Substitutions in a nanobody against a Lentzea DUF2218 protein

The target was a DUF2218 domain-containing protein from Lentzea: MTEFTSVGRSATDRASRYGSQLVKHFTHKDLEGSWEDTRGFVRFSLGLAEFEASSDALVMRVVCSSEEDVARLQDVVERHLVRFGTRDELTVTWS

The starting nanobody, numbered sequentially and not by an antibody scheme, was: QVQLVETGGGLVQPGGSLRLSCTASGFTFSKIMMYWVRQAPGKGLEWLSGIKVVGDRESYARSVKGRFTISRDNAKNTLYLQMNSLQPDDTAVYFCVKVGDSPDPKQDEQYWGQGTQVTVSS

Structure prediction before any mutation:
């Protein structure tokens, strides 16, 4: 099985707050996920999104079975983070 | 109500270039991720490229990366695909696709245009 990944980074000193907010949002939408301390995940039908908060960034890792699904999942995660972090003008850089 | 109209296809020689356009209506274009997909004769659908809502982020399938460029003009509700270094294997019907806004794709509705034919032949 071929696995496609991408890692995104959003600079913020509120990474844990935003990470937990993202996971809570998606689990309220009945997706499987959890957040503990500085790490969390959400399991989408497209693939897995993993989150890790540090003192200066939220790091997001998406793992999917196709390039299309990576692109779609990046868009889902990024749109929600940017919307939640409008006051902090959050952006995401993917690689 | 959602309408996607592709134009710009045609016959081109190997090594040539074409620019496809997709004019969109019936939704807020600037807030929606868009794709290009193609289908070669007798083959399945092949995703080529997507352009994300935030920051105009482009993604490409490995088969077209470096040769194709996706872009959008939100003021004109138009999606573009610049195709360079075309080869016979690029012969296909090319479709513009509106991707849904759902956090899970089982809840997504994708809308497709009718497609535009690209034929690469000497």
């Amino acid at each position: 099985m071929t696995e496609f990944t991408s890692v995104g980074r959003s600079a913020t000193d509120r990474a844990s707050r935003y990470g937990s907010q993202l996971v809570k949002h998606f689990t309220h939408k009945d997706l499987e996920g959890s957040w503990e301390d500085t790490r969390g995940f959400v399991r989408f039908s497209l693939g897995l999104a993993e989150f890790e908060a540090s003192s200066d960034a939220l790091v997001m890792r998406v793992v999917c079975s196709s390039e299309e699904d990576v692109a779609r999942l990046q868009d889902v995660v990024e749109r929600h983070l940017v919307r939640f972090g409008t006051r902090d003008e959050l952006t995401v850089t993917w690689s | 109500q959602v309408q996607l109209v592709e134009t710009g296809g045609g016959l081109v020689q190997p090594g040539g270039s074409l620019r496809l356009s997709c004019t969109a209506s019936g939704f807020t274009f600037s807030k929606i991720m868009m794709y290009w997909v193609r289908q070669a004769p007798g083959k399945g659908l092949e995703w080529l490229s997507g352009i994300k809502v935030v920051g105009d982020r482009e993604s490409y399938a490995r088969s077209v990366k470096g040769r194709f460029t996706i872009s959008r003009d939100n003021a004109k509700n138009t999606l573009y695909l610049q195709m360079n270094s075309l080869q016979p294997d690029d012969t296909a019907v090319y479709f513009c696709v509106k991707v849904g806004d759902s956090p899970d794709p089982k809840q997504d509705e994708q809308y497709w245009g009718q497609g535009t034919q690209v034929t690469v032949s000497s």

Every structure and binding effect described here was computed, not measured.

The first mutant changed Val99 to Asp in the binder's CDR3, where the valine had rested against target Arg72. There was reason to expect much stronger binding, and this became the running best. Asp99 formed a salt bridge with Arg72, binder Asp108 lost its own, and binder Ser102 gained a backbone hydrogen bond to target Arg79. A carboxylate probably suited the charged Arg72 better than a hydrocarbon did.

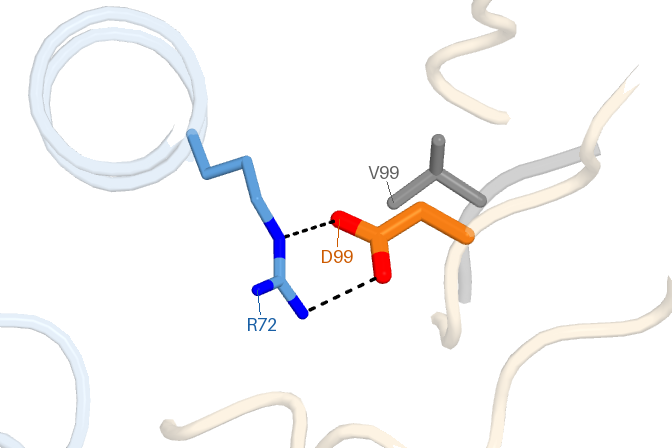
Val99 to Asp beside target Arg72, with the old side chain gray, the new one orange and the target blue. Dashes in these pictures mark polar contacts in a single prediction; the text goes by what most predictions agree on, which may be fewer bonds.

Next came Tyr35 to His in CDR1, Arg57 to Asn in CDR2 and Asp101 to Asn in CDR3. On the target, Tyr35 had grazed Glu68 and Arg72, Arg57 had paired with Glu78, and Asp101 had brushed Arg79. Affinity was predicted to stay about the same, so the running best stood. His35 packed against Arg72 and Asn101 made a backbone hydrogen bond to Arg79, while Asn57 lost the salt bridge. Gains and losses may have cancelled.

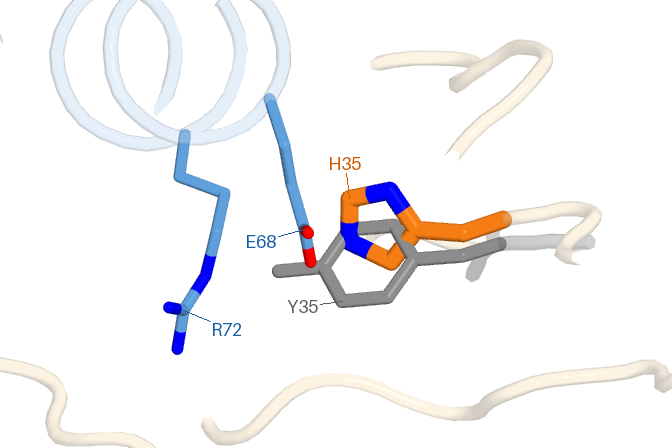
Tyr35 to His, with target Glu68 and Arg72.

Lys52 to Gln in CDR2 was combined with Asp99 to Gln and Asp104 to Phe in CDR3. Lys52 had contacted target Ala71, Gln74 and Asp75, and Asp99 had held Arg72. Asp104 had sat against target Leu31 and Phe44, hydrogen bonding to the side chain and backbone of Ser45. The computed effect on binding was strongly negative. Gln52 still bonded to Gln74, but Gln99 hardly reached Arg72, and Phe104 lay against target Lys29 and Leu31 without the Ser45 bonds. The lost polar contacts of CDR3 were a plausible cause.

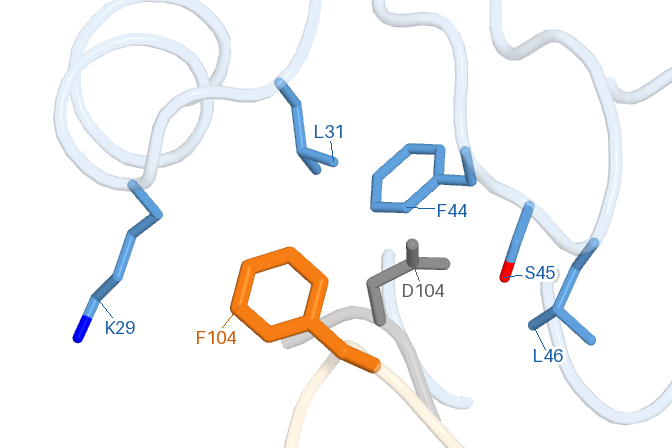
Asp104 to Phe, with target Lys29, Leu31, Phe44 and Ser45.

Another mutant carried Tyr35 to Trp, Pro103 to Leu and Asp104 to Glu. Tyr35 had been marginal, Pro103 in CDR3 had lain against target Phe26 and Lys29, and Asp104 had held target Ser45. As a binder, it was presumably far inferior to the running best. Trp35 met target Glu68 and Arg72, and Leu103 met Phe26 and His80, but Glu104 found no lasting contact. The longer acid may have fitted poorly, or the loop may have needed proline's rigidity.

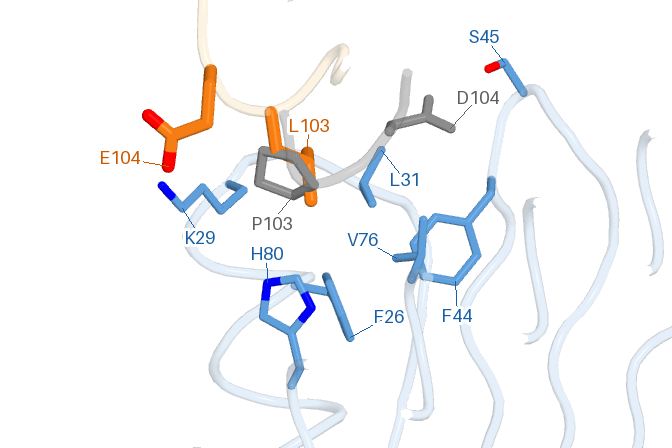
Pro103 to Leu and Asp104 to Glu, with target Phe26, Lys29, Ser45 and His80.

Met33 to Phe in CDR1 was paired with Gln107 to Arg in CDR3. The methionine had covered target Ala71, Arg72 and Asp75, whereas the glutamine had no regular partner. The result was a tighter predicted binder, and both substitutions were carried forward. Phe33 covered the same helical patch, and Arg107 formed salt bridges with target Glu68 and Asp69, despite lying near the positive Arg72. Either the rigid ring or the new charge pairing could have supplied the gain.

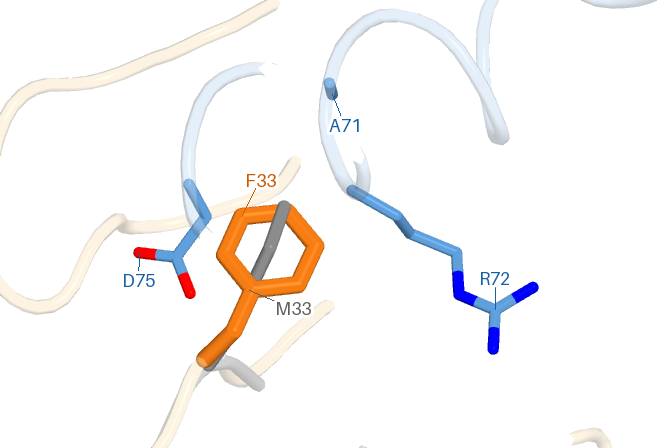
Met33 to Phe, with target Ala71, Arg72 and Asp75.

CDR3 then received Ser102 to Gln, Asp104 to Ala and Arg107 to Trp. The old residues had bonded, respectively, to target Arg79, to Ser45, and to Glu68 and Asp69. In the prediction, the combination seemed to hurt binding badly. Gln102 lost steady contact, Ala104 only skimmed target Leu31 and Ser45, and Trp107 settled against target Leu46 and Val76. The added hydrophobic contact apparently could not repay the lost hydrogen bonds and salt bridges.

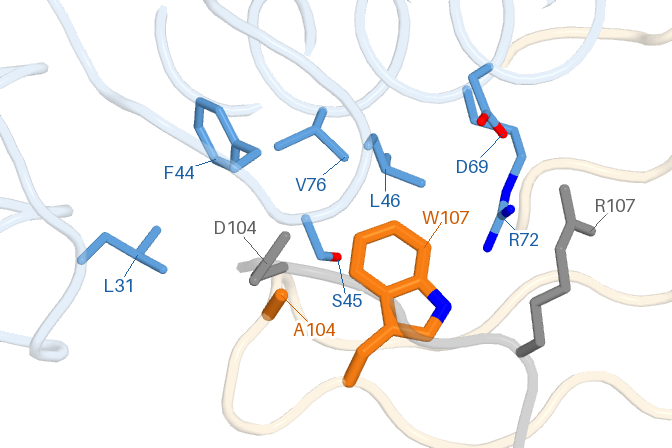
Asp104 to Ala and Arg107 to Trp, with target Ser45, Leu46, Asp69 and Val76.

Tyr35 to His was next tried with Lys52 to Gly. In the running best, Tyr35 hydrogen bonded to target Glu68, and Lys52 bonded to target Gln74 while leaning on Asp75. There was reason to expect neither stronger nor weaker binding, and the pair was not kept. His35 contacted target Glu68 and Arg72, Gly52 scarcely reached Asp75, and binder Arg57 came against target Trp94. Both old hydrogen bonds therefore looked replaceable.

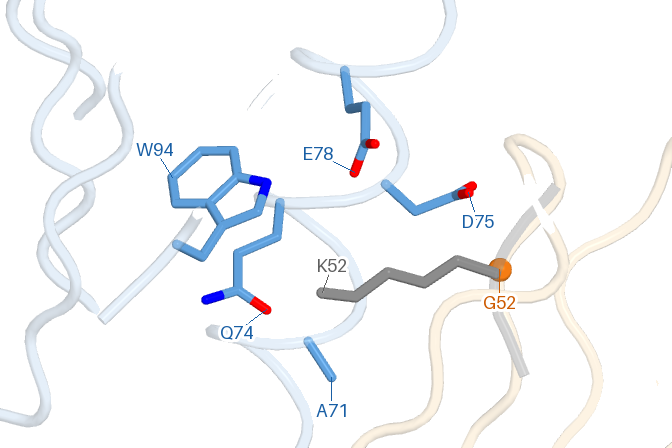
Lys52 to Gly, with target Gln74, Asp75 and Trp94.

The following mutant changed Phe33 to Arg, Lys52 to Arg and, in CDR3, Gly100 to Ala. Along the target helix, Phe33 had covered Ala71, Arg72 and Asp75, Lys52 had bonded to Gln74, and Gly100 had grazed Arg79. Affinity was predicted to fall sharply. The binder could not be placed reliably, so no contacts explained the loss, although repulsion between Arg33 and target Arg72 was one possibility.

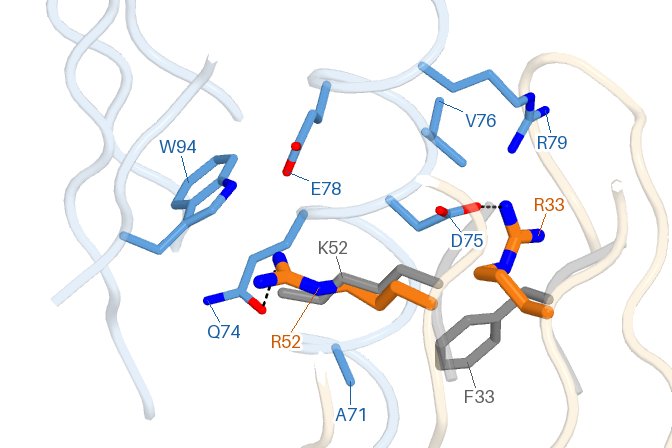
Lys52 to Arg and Phe33 to Arg, with target Ala71, Gln74, Asp75 and Glu78.

Val53 to Lys and Val54 to Asn in CDR2 came with Lys106 to Asn in CDR3. On the target, Val53 had touched Asp75 and Arg79, Val54 had touched Glu78, Arg79 and Val82, and Lys106 had brushed Ser45 and Arg72. The modelled effect on binding was severely negative. Again no trustworthy arrangement emerged, leaving the loss of valine packing as only a guess at the cause.

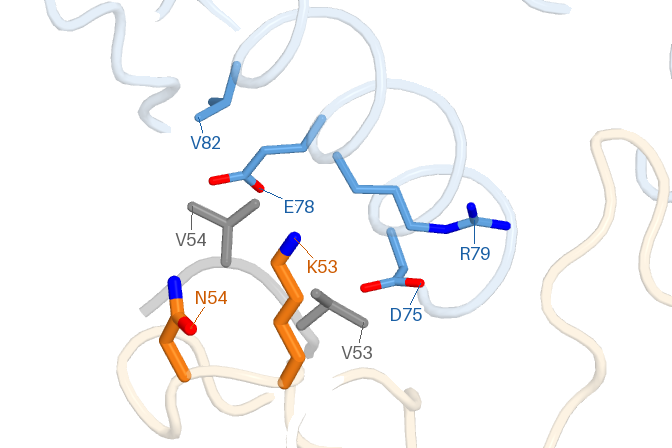
Val54 to Asn and Val53 to Lys, overlaid on the earlier design's pose, with target Asp75, Glu78, Arg79 and Val82.

Val53 to Gln was tested alone. The valine had fitted against target Asp75 and Arg79, with a backbone hydrogen bond to Asp75. In predicted binding, the mutant was far inferior to the running best. Gln53 made only glancing contact with Asp75, and its neighbour Val54 came away from target Arg79 and Val82. The longer side chain probably kept this part of CDR2 from seating on the helix.

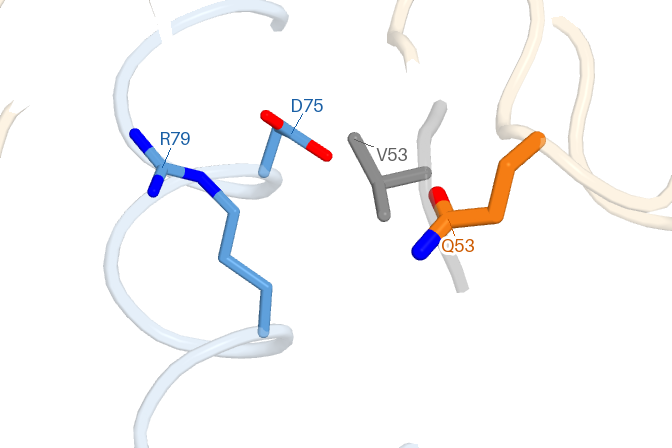
Val53 to Gln, with target Asp75 and Arg79.

Val54 to Thr was paired with Ser102 to Thr. Val54 had nestled among target Glu78, Arg79 and Val82, and Ser102 had made a backbone hydrogen bond to Arg79. This gave a much looser predicted binder. Thr102 kept that bond, but Thr54 retained only Glu78, and binder Val53 lost its packing on Asp75 and Arg79. Threonine is about valine's size, which suggested that polarity at 54 was unwelcome, though Thr102 could have contributed.

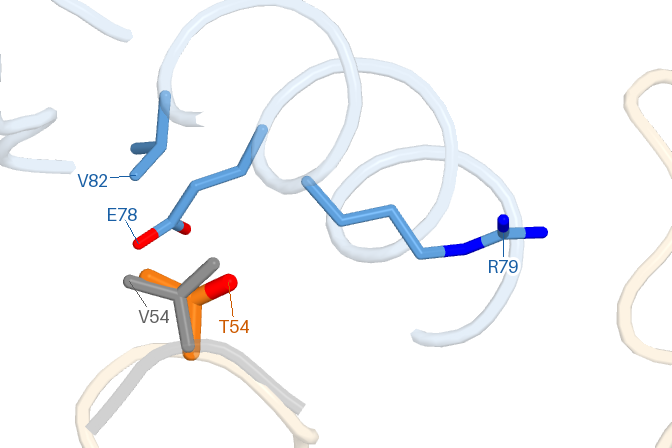
Val54 to Thr, with target Glu78, Arg79 and Val82.

Lys52 to Ser and Asp56 to Gly in CDR2 were joined by Pro103 to Ile. Lys52 had contacted target Gln74 and Asp75, Asp56 had no consistent partner, and Pro103 had rested on target Phe26 and Lys29. The set seemed to hurt modelled binding greatly. Ser52 hardly met the target and binder Val53 lost its packing, though Ile103 added target Leu31 and His80 to the proline's contacts. That wider reach may have come at the cost of the loop's shape.

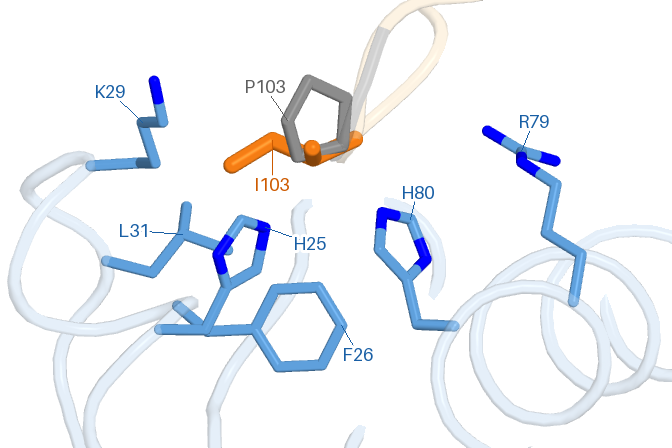
Pro103 to Ile, with target Phe26, Lys29, Leu31 and His80.

CDR2 next took Val53 to Tyr and Ser59 to Gly. Val53 had sat on target Asp75 and Arg79, while Ser59 had just brushed target Ala71. There was reason to expect much weaker binding. Tyr53 kept Arg79 but lost Asp75, Gly59 had no stable contact, and binder Val54 lifted off target Arg79 and Val82. The resemblance to the Gln53 mutant pointed to excess bulk at 53.

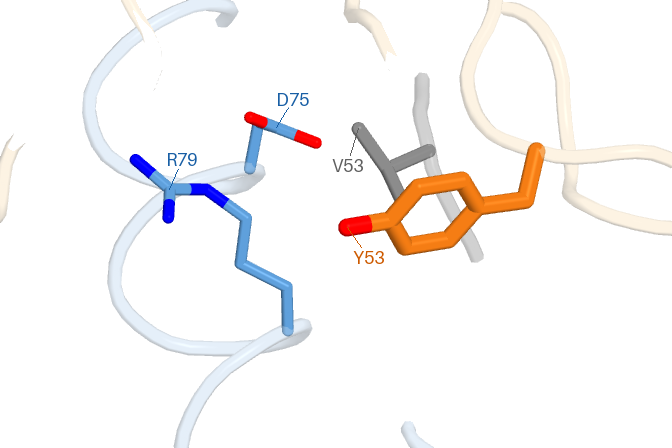
Val53 to Tyr, with target Asp75 and Arg79.

Phe33 to Leu, Tyr35 to Arg and Ser102 to Arg were made together. On the target, Phe33 had spanned Ala71, Arg72 and Asp75, Tyr35 had bonded to Glu68, and Ser102 to Arg79. Affinity was expected to drop steeply. Leu33 reached only Asp75, Arg35 formed a salt bridge with Glu68 but lay near Arg72, and Arg102 kept the backbone bond. Binder Trp47, in the framework, also left Ala71. Thinner packing and charge repulsion may both have mattered.

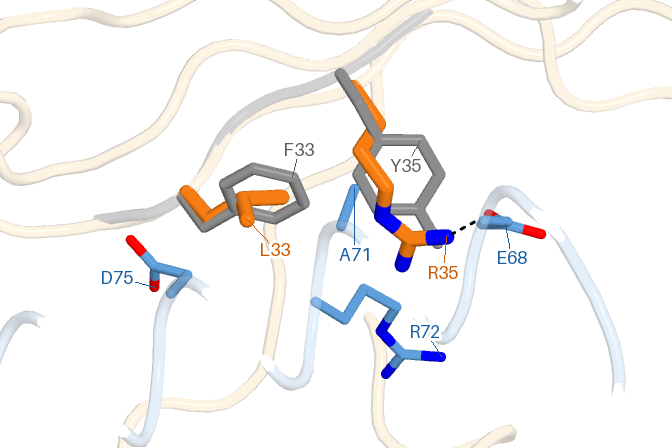
Phe33 to Leu and Tyr35 to Arg, with target Glu68, Ala71, Arg72 and Asp75.

Pro103 to Ser accompanied Arg107 to Lys. The proline had lain on target Phe26 and Lys29, and the arginine had paired with target Glu68 and Asp69. The computed effect on binding was heavily negative. The complex was too uncertain for its contacts to be read. Serine may have loosened CDR3, and lysine, despite keeping the charge, may have been a poor stand-in for the broad guanidinium group.

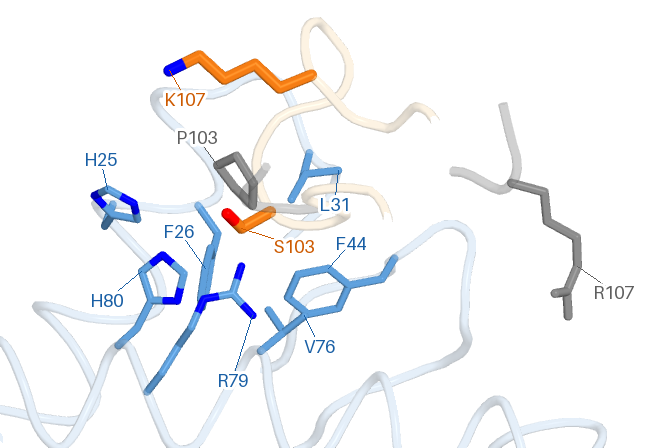
Pro103 to Ser and Arg107 to Lys, with target Phe26, Leu31, Val76 and His80.

Another mutant combined Tyr35 to Ala, Lys52 to Gly and Val53 to Ser. Tyr35 had bonded to target Glu68 and Lys52 to target Gln74, while Val53 had rested on Asp75 and Arg79. In predicted binding it was superior to the running best, which it replaced. Ala35 and Gly52 made little or no contact, but Ser53 kept the backbone hydrogen bond to Asp75 and added one through its side chain. Binder Arg57 again met target Trp94. A small hydroxyl donor plausibly suited Asp75, although the room freed at 35 and 52 could have shared the credit.

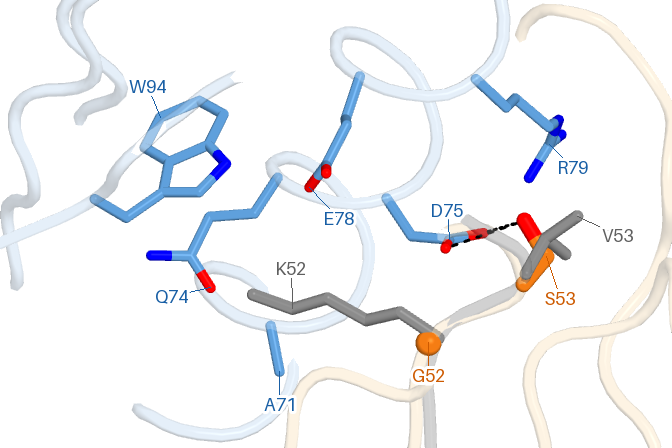
Lys52 to Gly and Val53 to Ser, with target Gln74, Asp75, Arg79 and Trp94.

On that background came Asp99 to Glu and Asp104 to Pro. Asp99 had paired with target Arg72, and Asp104 had engaged target Leu31, Phe44 and Ser45. The pair seemed to hurt predicted binding, plainly but not drastically. Glu99 preserved the salt bridge and Pro104 still touched Leu31 and Phe44, but the Ser45 bonds disappeared, as did the bond from binder Ser102 to target Arg79. Those missing hydrogen bonds were a likely cost.

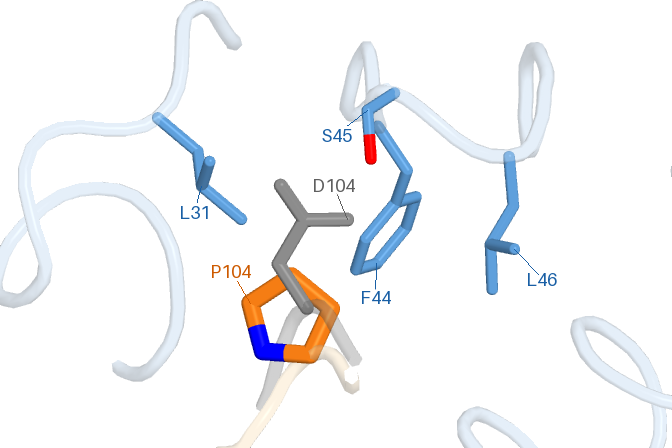
Asp104 to Pro, with target Leu31, Phe44, Ser45 and Leu46.

Gly100 to Trp was tried with Asp104 to Met. Gly100 had lightly touched target Arg79, and Asp104 had hydrogen bonded to target Ser45. The result was a far looser predicted binder than the running best. With no dependable placement on the target, the reason stayed open, though crowding by tryptophan and loss of the aspartate's bonds were both candidates.

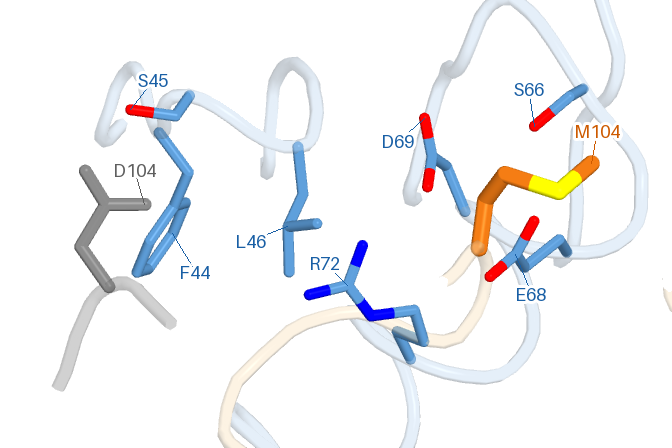
Asp104 to Met, overlaid on the earlier design's pose, with target Phe44, Ser45 and Leu46.

The best design overall carried Met33 to Phe, Tyr35 to Ala, Lys52 to Gly, Val53 to Ser, Val99 to Asp and Gln107 to Arg. It was predicted to bind far better than the start, with a confidently modelled interface. Its sequence was: QVQLVETGGGLVQPGGSLRLSCTASGFTFSKIFMAWVRQAPGKGLEWLSGIGSVGDRESYARSVKGRFTISRDNAKNTLYLQMNSLQPDDTAVYFCVKDGDSPDPKRDEQYWGQGTQVTVSS

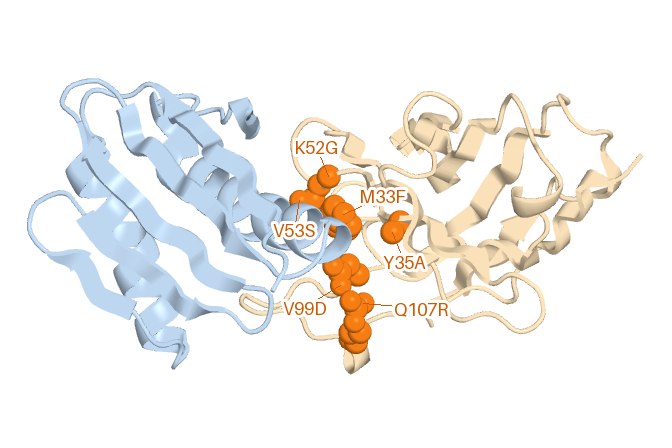
The whole final complex, with the target pale blue, the binder pale orange and the side chains that differ from the start as orange spheres.

The predictions favored a binder that matched the charges along the target helix from Glu67 to Val82. The clearest case was an aspartate at binder position 99 facing target Arg72, the only gain traced to a single substitution. The favored binder also set Arg107 against target Glu68 and Asp69, an aromatic ring at 33 over Ala71, Arg72 and Asp75, a small serine at 53 beside Asp75, and a nonpolar valine at 54 against Arg79 and Val82. Its framework Trp47 and Arg62 held the Glu67 end of the helix, while large side chains at 35 and 52 were dispensable.

Beyond that helix, the predictions favored keeping binder Pro103 against target Phe26 and Lys29, and binder Asp104 bonded to the target loop at Ser45. Every mutant that altered either fared worse, though always alongside other substitutions. They argued against long or bulky side chains at binder position 53 and, less directly, against polar residues at 54, anything larger than glycine at 100, and arginine at 33 or 35 near the target's Arg72.